Designing a helical minibinder against lysozyme

The chemical problem here is gripping a site made largely of loops, where backbone groups and charged side chains sit close to nonpolar ones. The target is lysozyme, and a 75-residue minibinder approaches it with helices 3 and 4. Nothing here is measured: every structure and every effect on binding is a prediction.

Target sequence: MSKPMRYLVIHCTATKAGREVTSEEIRRWHTAPKSKGGRGWKQVGYTDLFHLDGSVERLVGNNEDAQVDPWEITNGAAGYNSISRHIVYAGGLDAQGNPADTRTEAQKTALKRYVQDFNRRFPAIRIVGHHQLNPGKACPSFDVRAWLSSFGIKQ

Starting binder: SLRRFRRRFREMMRGRASPERLEEFFRALEEALAGGDDALDRFMDFALDFFEEDDELIDRFLDIFPELRRELARQ

Co-folded model of the target and the binder:
């Protein structure tokens, strides 16, 4: 049964600045068996991946309405997945492996365009960072509320 | 703590749910916290149905749940 979407959740891959991430890596990290170093999930955690050059790759099909259908669910945040869409940028750690805003200028432009379009289409759906749903995490390694506010989107 | 959440939740639901329905909610929450990630996703579906599409109650619940979940998981 589909549910009304409540969140667009922004994530980072928790990889170092400048390291590209492929969809194949995300699928392996999330769906490979735990015995092979994966998380053993039945589906990846994210709908859209933002590459270092700002290109956006769709990982899981979506019909672009305000409902989350069962086949659209991705596993980005336990407890929220039936009411959320998850998007992710490659990055989130500095050279020392500490959380940092590593978004390239191209990623910032693409993310801004995406969230502005999303907010225009779905003004009732809240746009949040992963750490706002899981306070123990640094993901997505930048202040999403402050970022959205800087171009006029209130969470 | 769970006791503080129970008190706050009862206040939020004053006049909107019987004591029996409130206890059903608390049992479902405790079971989900003892389960894995799938149990948490099922609990959210249960919670949304419990609020019978009352968006104001749902929004209030969603505002407090992340921190409550973190606090209860550490106990």
């Amino acid at each position: 049964m589909s549910k009304p979407m409540r969140y667009l959740v922004i994530h980072c891959t928790a990889t170092k600045a400048g390291r590209e991430v492929t969809s194949e890596e995300i699928r392996r990290w999330h769906t490979a068996p735990k015995s092979k170093g994966g998380r053993g999930w039945k589906q990846v955690g994210y709908t859209d991946l933002f590459h270092l050059d700002g290109s956006v790759e769709r990982l899981v099909g979506n019909n672009e309405d305000a409902q989350v259908d069962p086949w659209e669910i991705t596993n980005g945040a336990a407890g929220y997945n039936s009411i959320s869409r998850h998007i992710v940028y490659a990055g989130g750690l500095d050279a020392q492996g500490n959380p940092a805003d590593t978004r390239t200028e191209a990623q910032k432009t693409a993310l801004k365009r995406y969230v502005q379009d999303f907010n225009r289409r779905f003004p009732a759906i809240r746009i949040v960072g992963h750490h706002q749903l899981n306070p123990g995490k640094a993901c997505p390694s930048f202040d999403v509320r402050a970022w959205l506010s800087s171009f006029g989107i209130k969470q | 703590s769970l006791r503080r959440f129970r008190r706050r939740f009862r206040e939020m639901m004053r006049g909107r749910a019987s004591p029996e329905r409130l206890e059903e909610f608390f049992r479902a929450l405790e079971e989900a916290l003892a389960g894995g990630d799938d149990a948490l996703d099922r609990f959210m579906d249960f919670a949304l149905d419990f609020f019978e599409e009352d968006d104001e109650l749902i929004d209030r619940f969603l505002d407090i749940f992340p921190e409550l979940r973190r606090e209860l998981a550490r106990q």

Each mutant is built on the baseline, meaning the best design so far. Mutations always refer to the binder.

1. As for D38E with R69M, the binder is predicted to bind about as well as before. Position 38 has no stable contact either way. Arg69 hydrogen bonds to the backbone of target Ala78, whereas Met69 only grazes target Tyr80 and Pro135. Binder Ala73 newly reaches Pro135, which may compensate. The baseline stays.

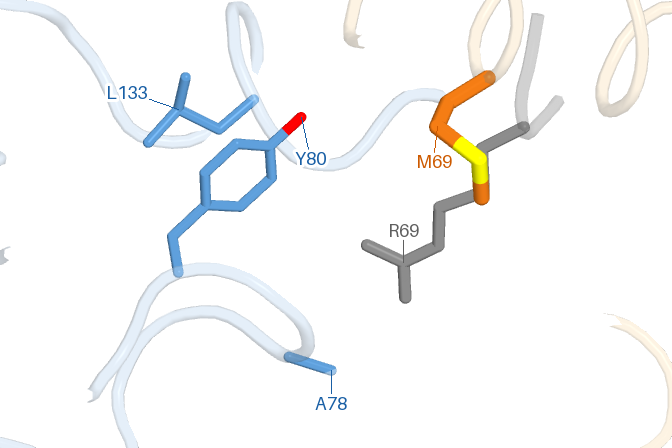
R69M near target Ala78, Tyr80 and Leu133, with the old side chain gray, the new one orange and target residues blue. These views use one predicted model apiece and draw its polar contacts as dashes; some don't hold up in repeat predictions, and the text doesn't count them.

2. For L40F with D55A, predicted affinity falls steeply. Leu40 brushes target Gly79, and Asp55 forms a salt bridge with target Arg6, which alanine cannot do. The mutant has no reliable placement, so both added bulk and lost charge are suspects. It is dropped.

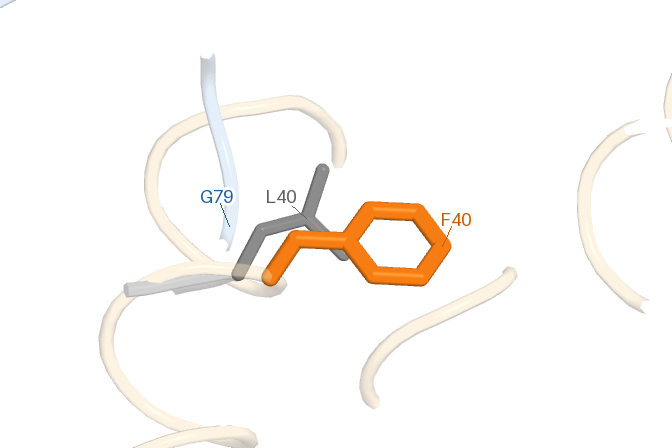
L40F beside target Gly79.

3. Modelled binding after D63E, F65Y and P66I is far better than the baseline's. Ile66 trades proline's contact with target Pro135 for Tyr80 while keeping Leu133, and Tyr65 stays against Tyr80. Binder Arg69 gains a hydrogen bond to target Asn134, while Glu63 loses Asp63's salt bridge with target Arg126. Isoleucine plausibly suits both the nonpolar patch and helix 4 better than proline, though its share is not isolated. All three carry forward.

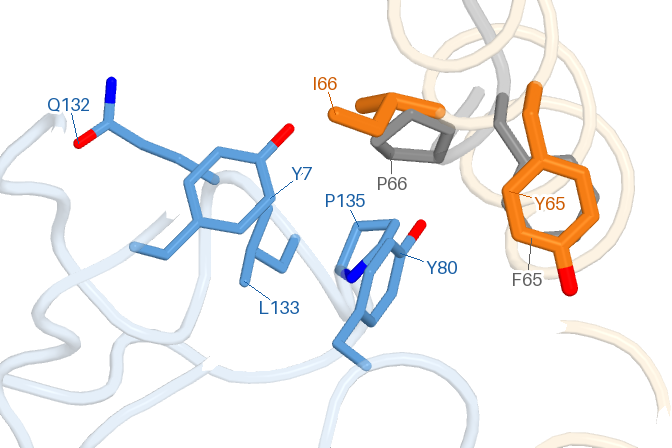
P66I and F65Y among target Tyr7, Tyr80, Leu133 and Pro135.

4. L40F with M44V is expected to make the binder bind much worse. In the baseline, Leu40 rests on target Ala78, and Met44 lies across target Gly79, Tyr80 and Ile83. Valine may be too short for that, but L40F is also present, and no dependable complex emerges to separate them. Neither is kept.

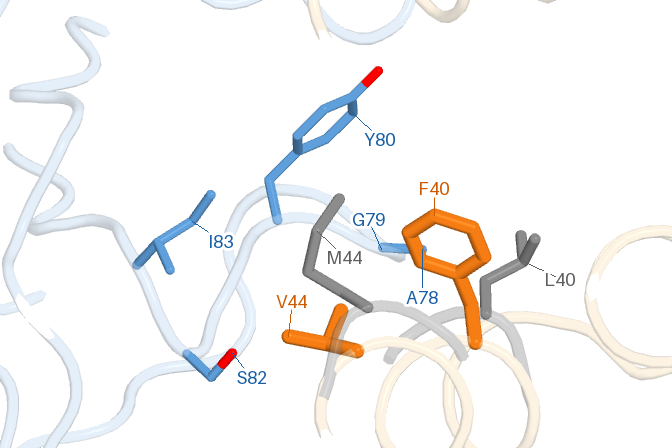
M44V and L40F overlaid on the baseline pose near target Ala78, Gly79, Tyr80 and Ile83.

5. With M44F and D59N, predicted binding ends up far worse, and the binder's position becomes uncertain. A rigid ring may fit the target's Gly79 and Ile83 surface less well than flexible methionine. Asparagine also removes the charge behind Asp59's salt bridge with target Arg6. The baseline stands.

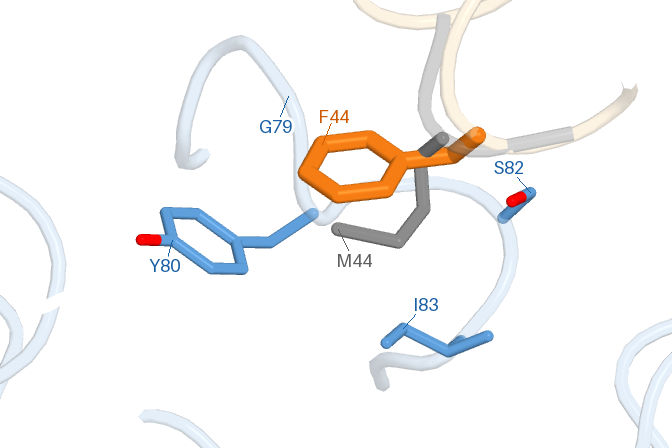
M44F overlaid on the baseline pose near target Gly79, Tyr80 and Ile83.

6. L48S with A73G brings a large decline in computed affinity. Ser48 still touches target Lys3, as Leu48 does, but Gly73 loses alanine's contact with target Pro135. Binder Met44 also leaves target Tyr80, and binder Arg69 releases target Asn134. Both mutations remove nonpolar surface and favor helices less, which could loosen the whole face. They are discarded.

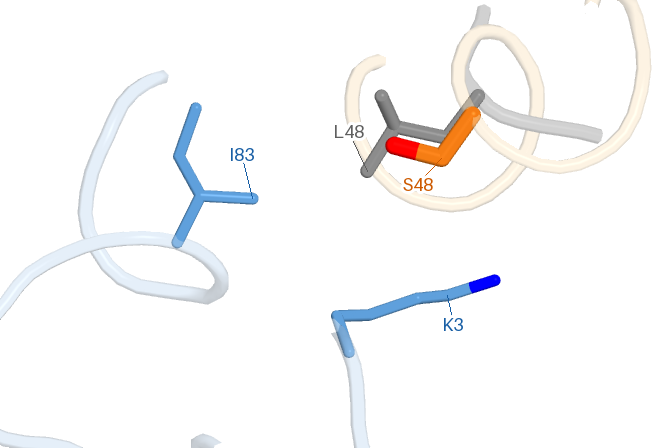
L48S near target Lys3 and Ile83.

7. After D41R, Y65F and I66M, predicted binding is far below the baseline's, with no trustworthy pose. Asp41 hydrogen bonds to the target backbone at Gly79, Tyr80 and Asn81. A carboxylate is well suited to accepting bonds from loop NH groups, and arginine cannot copy that. The changes against target Tyr80 and Leu133 may contribute too. None is kept.

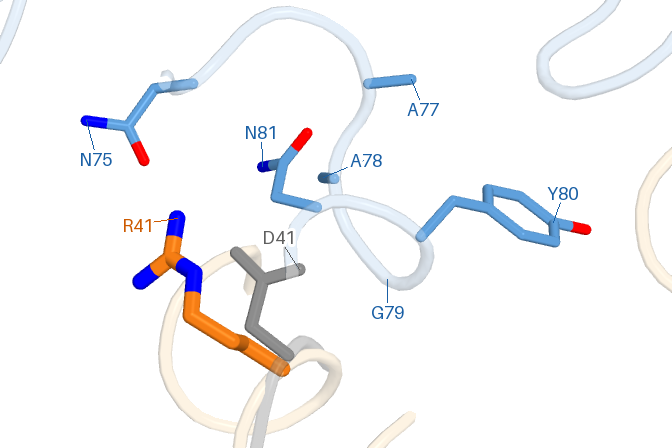
D41R overlaid on the baseline pose along target Ala78, Gly79, Tyr80 and Asn81.

8. Y65M with I66Q makes modelled binding much worse. Met65 loses the ring's contact with target Tyr80, and Gln66 exchanges nonpolar contact with target Tyr80 and Leu133 for a hydrogen bond to target Tyr7. Binder Asp41 also loses part of its hold on the loop. The new bond apparently cannot repay these losses, and the baseline stays.

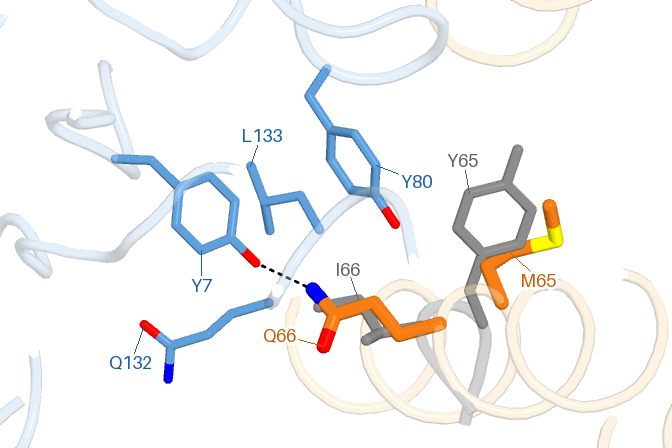
I66Q and Y65M near target Tyr7, Tyr80 and Leu133.

9. As for D41K, D59N and R69Q, the binder is predicted to bind far worse and cannot be placed reliably. Lysine puts a positive charge where aspartate engages the target's Gly79 to Asn81 loop. The mutant also neutralizes a partner of target Arg6 and shortens the side chain that reaches target Ala78 and Asn134. The causes are entangled, and all are dropped.

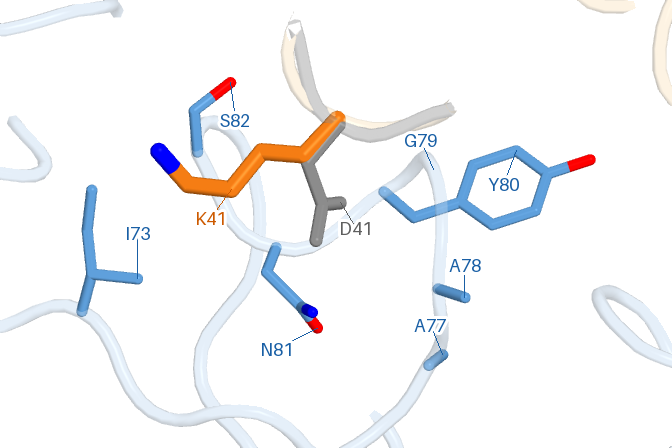
D41K overlaid on the baseline pose near target Gly79, Tyr80 and Asn81.

10. For D41M with A73L, predicted affinity drops sharply, leaving the arrangement unresolved. Methionine is neutral but cannot replace Asp41's hydrogen bonds, suggesting that the trouble at 41 goes beyond positive charge. Leu73 could also crowd target Pro135, where alanine fits. The baseline is unchanged.

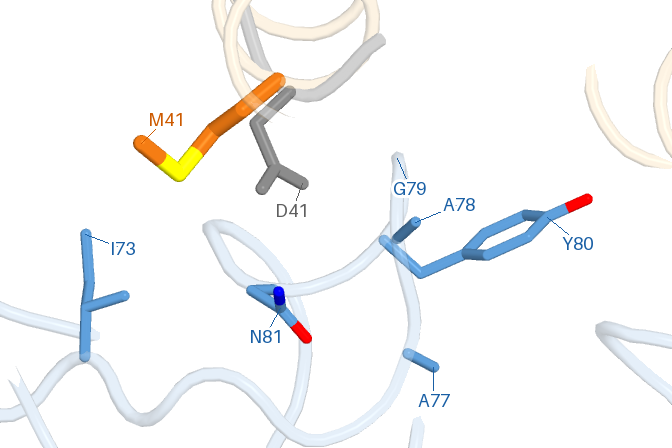
D41M beside target Ala78, Gly79, Tyr80 and Asn81.

11. Computed binding after L62T, Y65H and R69Y is much worse than the baseline's. Leu62 contacts target Tyr7 and Ile83, and Tyr65 contacts target Tyr80, so smaller, more polar replacements probably cover them poorly. Tyr69 also replaces the arginine bonded to target Ala78 and Asn134. No credible pose is available to check this, and the mutant is set aside.

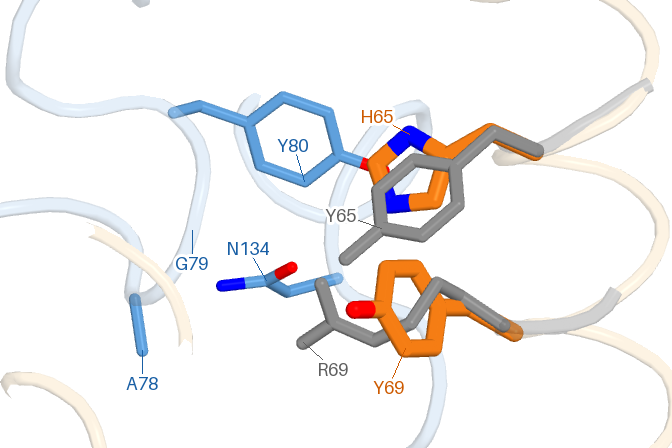
R69Y and Y65H overlaid on the baseline pose near target Ala78, Tyr80 and Asn134.

12. Y65E with R70E is expected to weaken binding greatly, and the docking is unreliable. Tyr65 and Arg70 lie against target Tyr80 and Pro135, respectively. Glutamate offers those rings less surface and a charge that is probably costly to bury. Neither mutation carries forward.

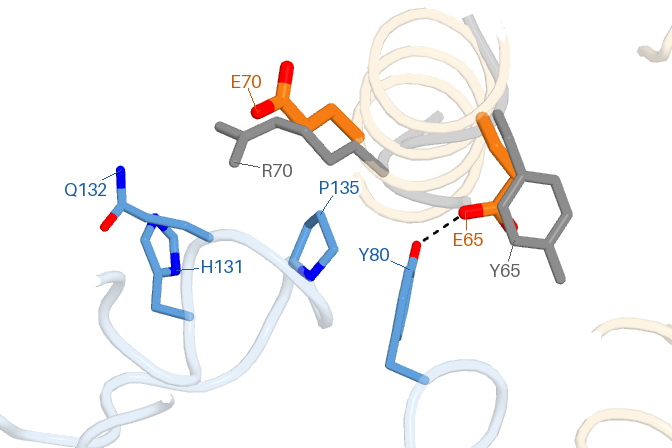
R70E and Y65E near target Tyr80, Gln132 and Pro135.

13. With M44R, L62Y and A73T, predicted binding ends up far worse, without a well-defined complex. Met44 and Leu62 share target Ile83, a nonpolar spot that may tolerate neither arginine's charge nor tyrosine's bulk. Threonine adds branching beside target Pro135. The baseline remains.

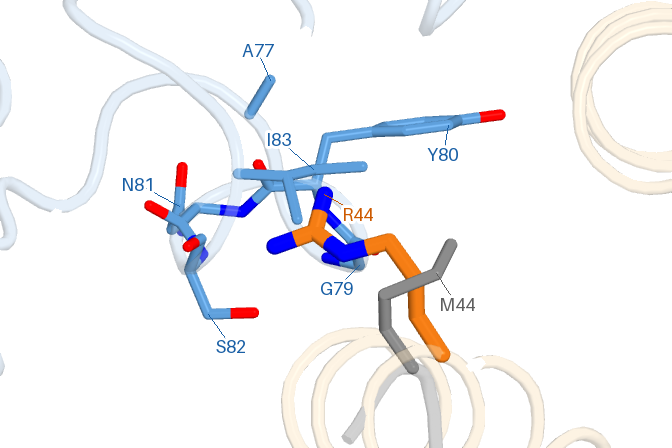
M44R overlaid on the baseline pose near target Gly79, Tyr80 and Ile83.

14. F51M with R69M gives an improvement in predicted affinity. Position 51 has no stable target contact before or after. Met69 gives up hydrogen bonds to target Ala78 and Asn134 for a light touch on Tyr80 and Pro135, while binder Leu40 and Leu48 lose contacts with target Ala78 and Lys3. These contacts do not explain the gain, and R69M was part of a neutral pair in mutant 1. Both mutations join the baseline.

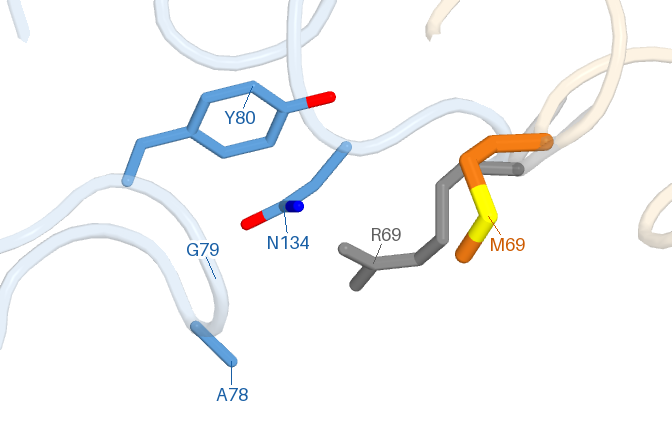
R69M near target Ala78, Tyr80 and Asn134.

15. Modelled binding after L40M and D45L is better than the baseline's. Met40 only skims target Ala78 and Gly79. Leu45 replaces aspartate's hydrogen bond to target Ser82 with nonpolar contact and still lies against target Lys3, plausibly along its hydrocarbon stem. Binder Asp41, Leu48 and Leu62 gain contacts with target Ala78, Lys3 and Ile83, respectively, suggesting a snugger fit. Both carry forward.

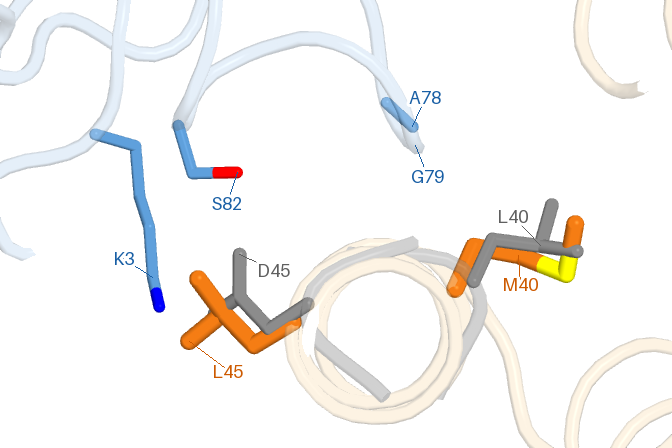
D45L and L40M near target Lys3, Ala78, Gly79 and Ser82.

16. E53G with I58V makes no real difference to predicted binding. Gly53, in a binder loop, loses glutamate's salt bridge with target Lys3. Val58 keeps isoleucine's contact with target Arg6, which binder Leu62 now touches too. The salt bridge seems dispensable or compensated, and the baseline stays.

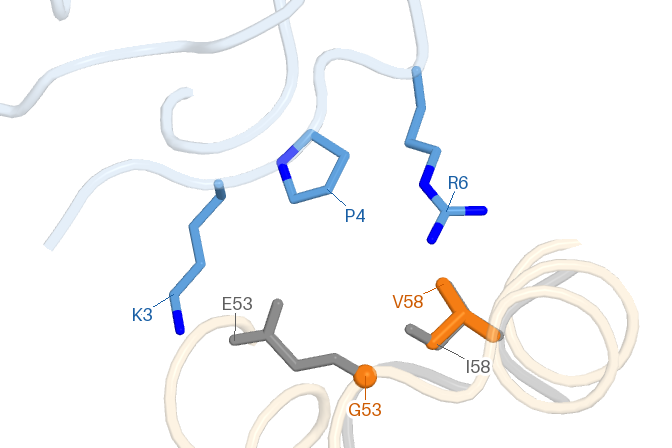
I58V and E53G near target Lys3, Pro4 and Arg6.

17. As for S18T, L22Q and L45D, the binder is predicted to bind worse. Positions 18 and 22 make no stable target contact. Asp45 restores the hydrogen bond to target Ser82 but loses leucine's nonpolar contacts with Lys3 and Ser82. Together with mutant 15, this points toward leucine, although L22Q could also disturb the binder's fold. These mutations are dropped.

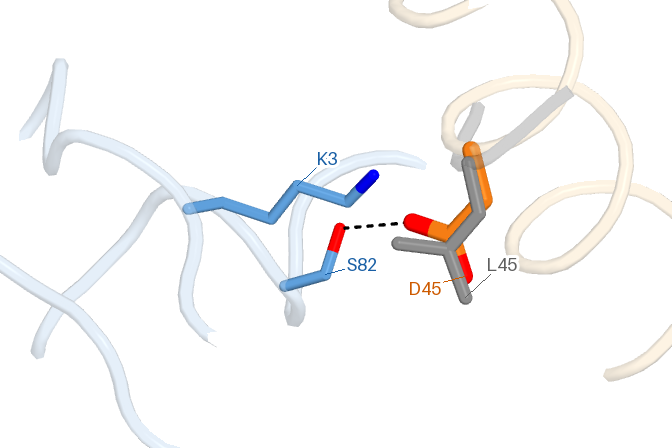
L45D beside target Lys3 and Ser82.

The best design overall is mutant 15, carrying L40M, D45L, F51M, D63E, F65Y, P66I and R69M. It is predicted to bind far better than the starting binder, with a confidently modelled interface.

Final binder: SLRRFRRRFREMMRGRASPERLEEFFRALEEALAGGDDAMDRFMLFALDFMEEDDELIDRFLEIYIELMRELARQ

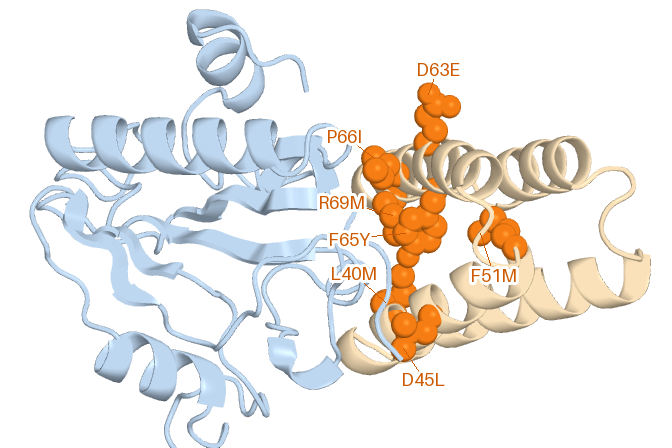
The final complex, with the target pale blue, the binder pale orange and side chains that differ from the start as orange spheres.

So what does this target want? The predictions favor a short carboxylate at binder position 41, hydrogen bonded to the target's Gly79 to Asn81 loop, with nonpolar side chains around it. Met44 and Leu62 cover target Ile83, aromatic Tyr65 and aliphatic Ile66 meet target Tyr80, and Ile66 also reaches target Leu133. Leu45 and Leu48 lie along target Lys3. At the edges, the favored designs keep Asp55 and Asp59 paired with target Arg6, and Arg70 and small Ala73 against target Pro135.

The predictions disfavor replacing Asp41, putting phenylalanine at 40, changing Met44, or making 62, 65 and 66 much more polar. These changes all come bundled with others, so the individual assignments remain inferences. Polar contacts from binder positions 45, 53, 63 and 69 look more negotiable, and the predictions do not favor sacrificing nonpolar fit just to add a hydrogen bond.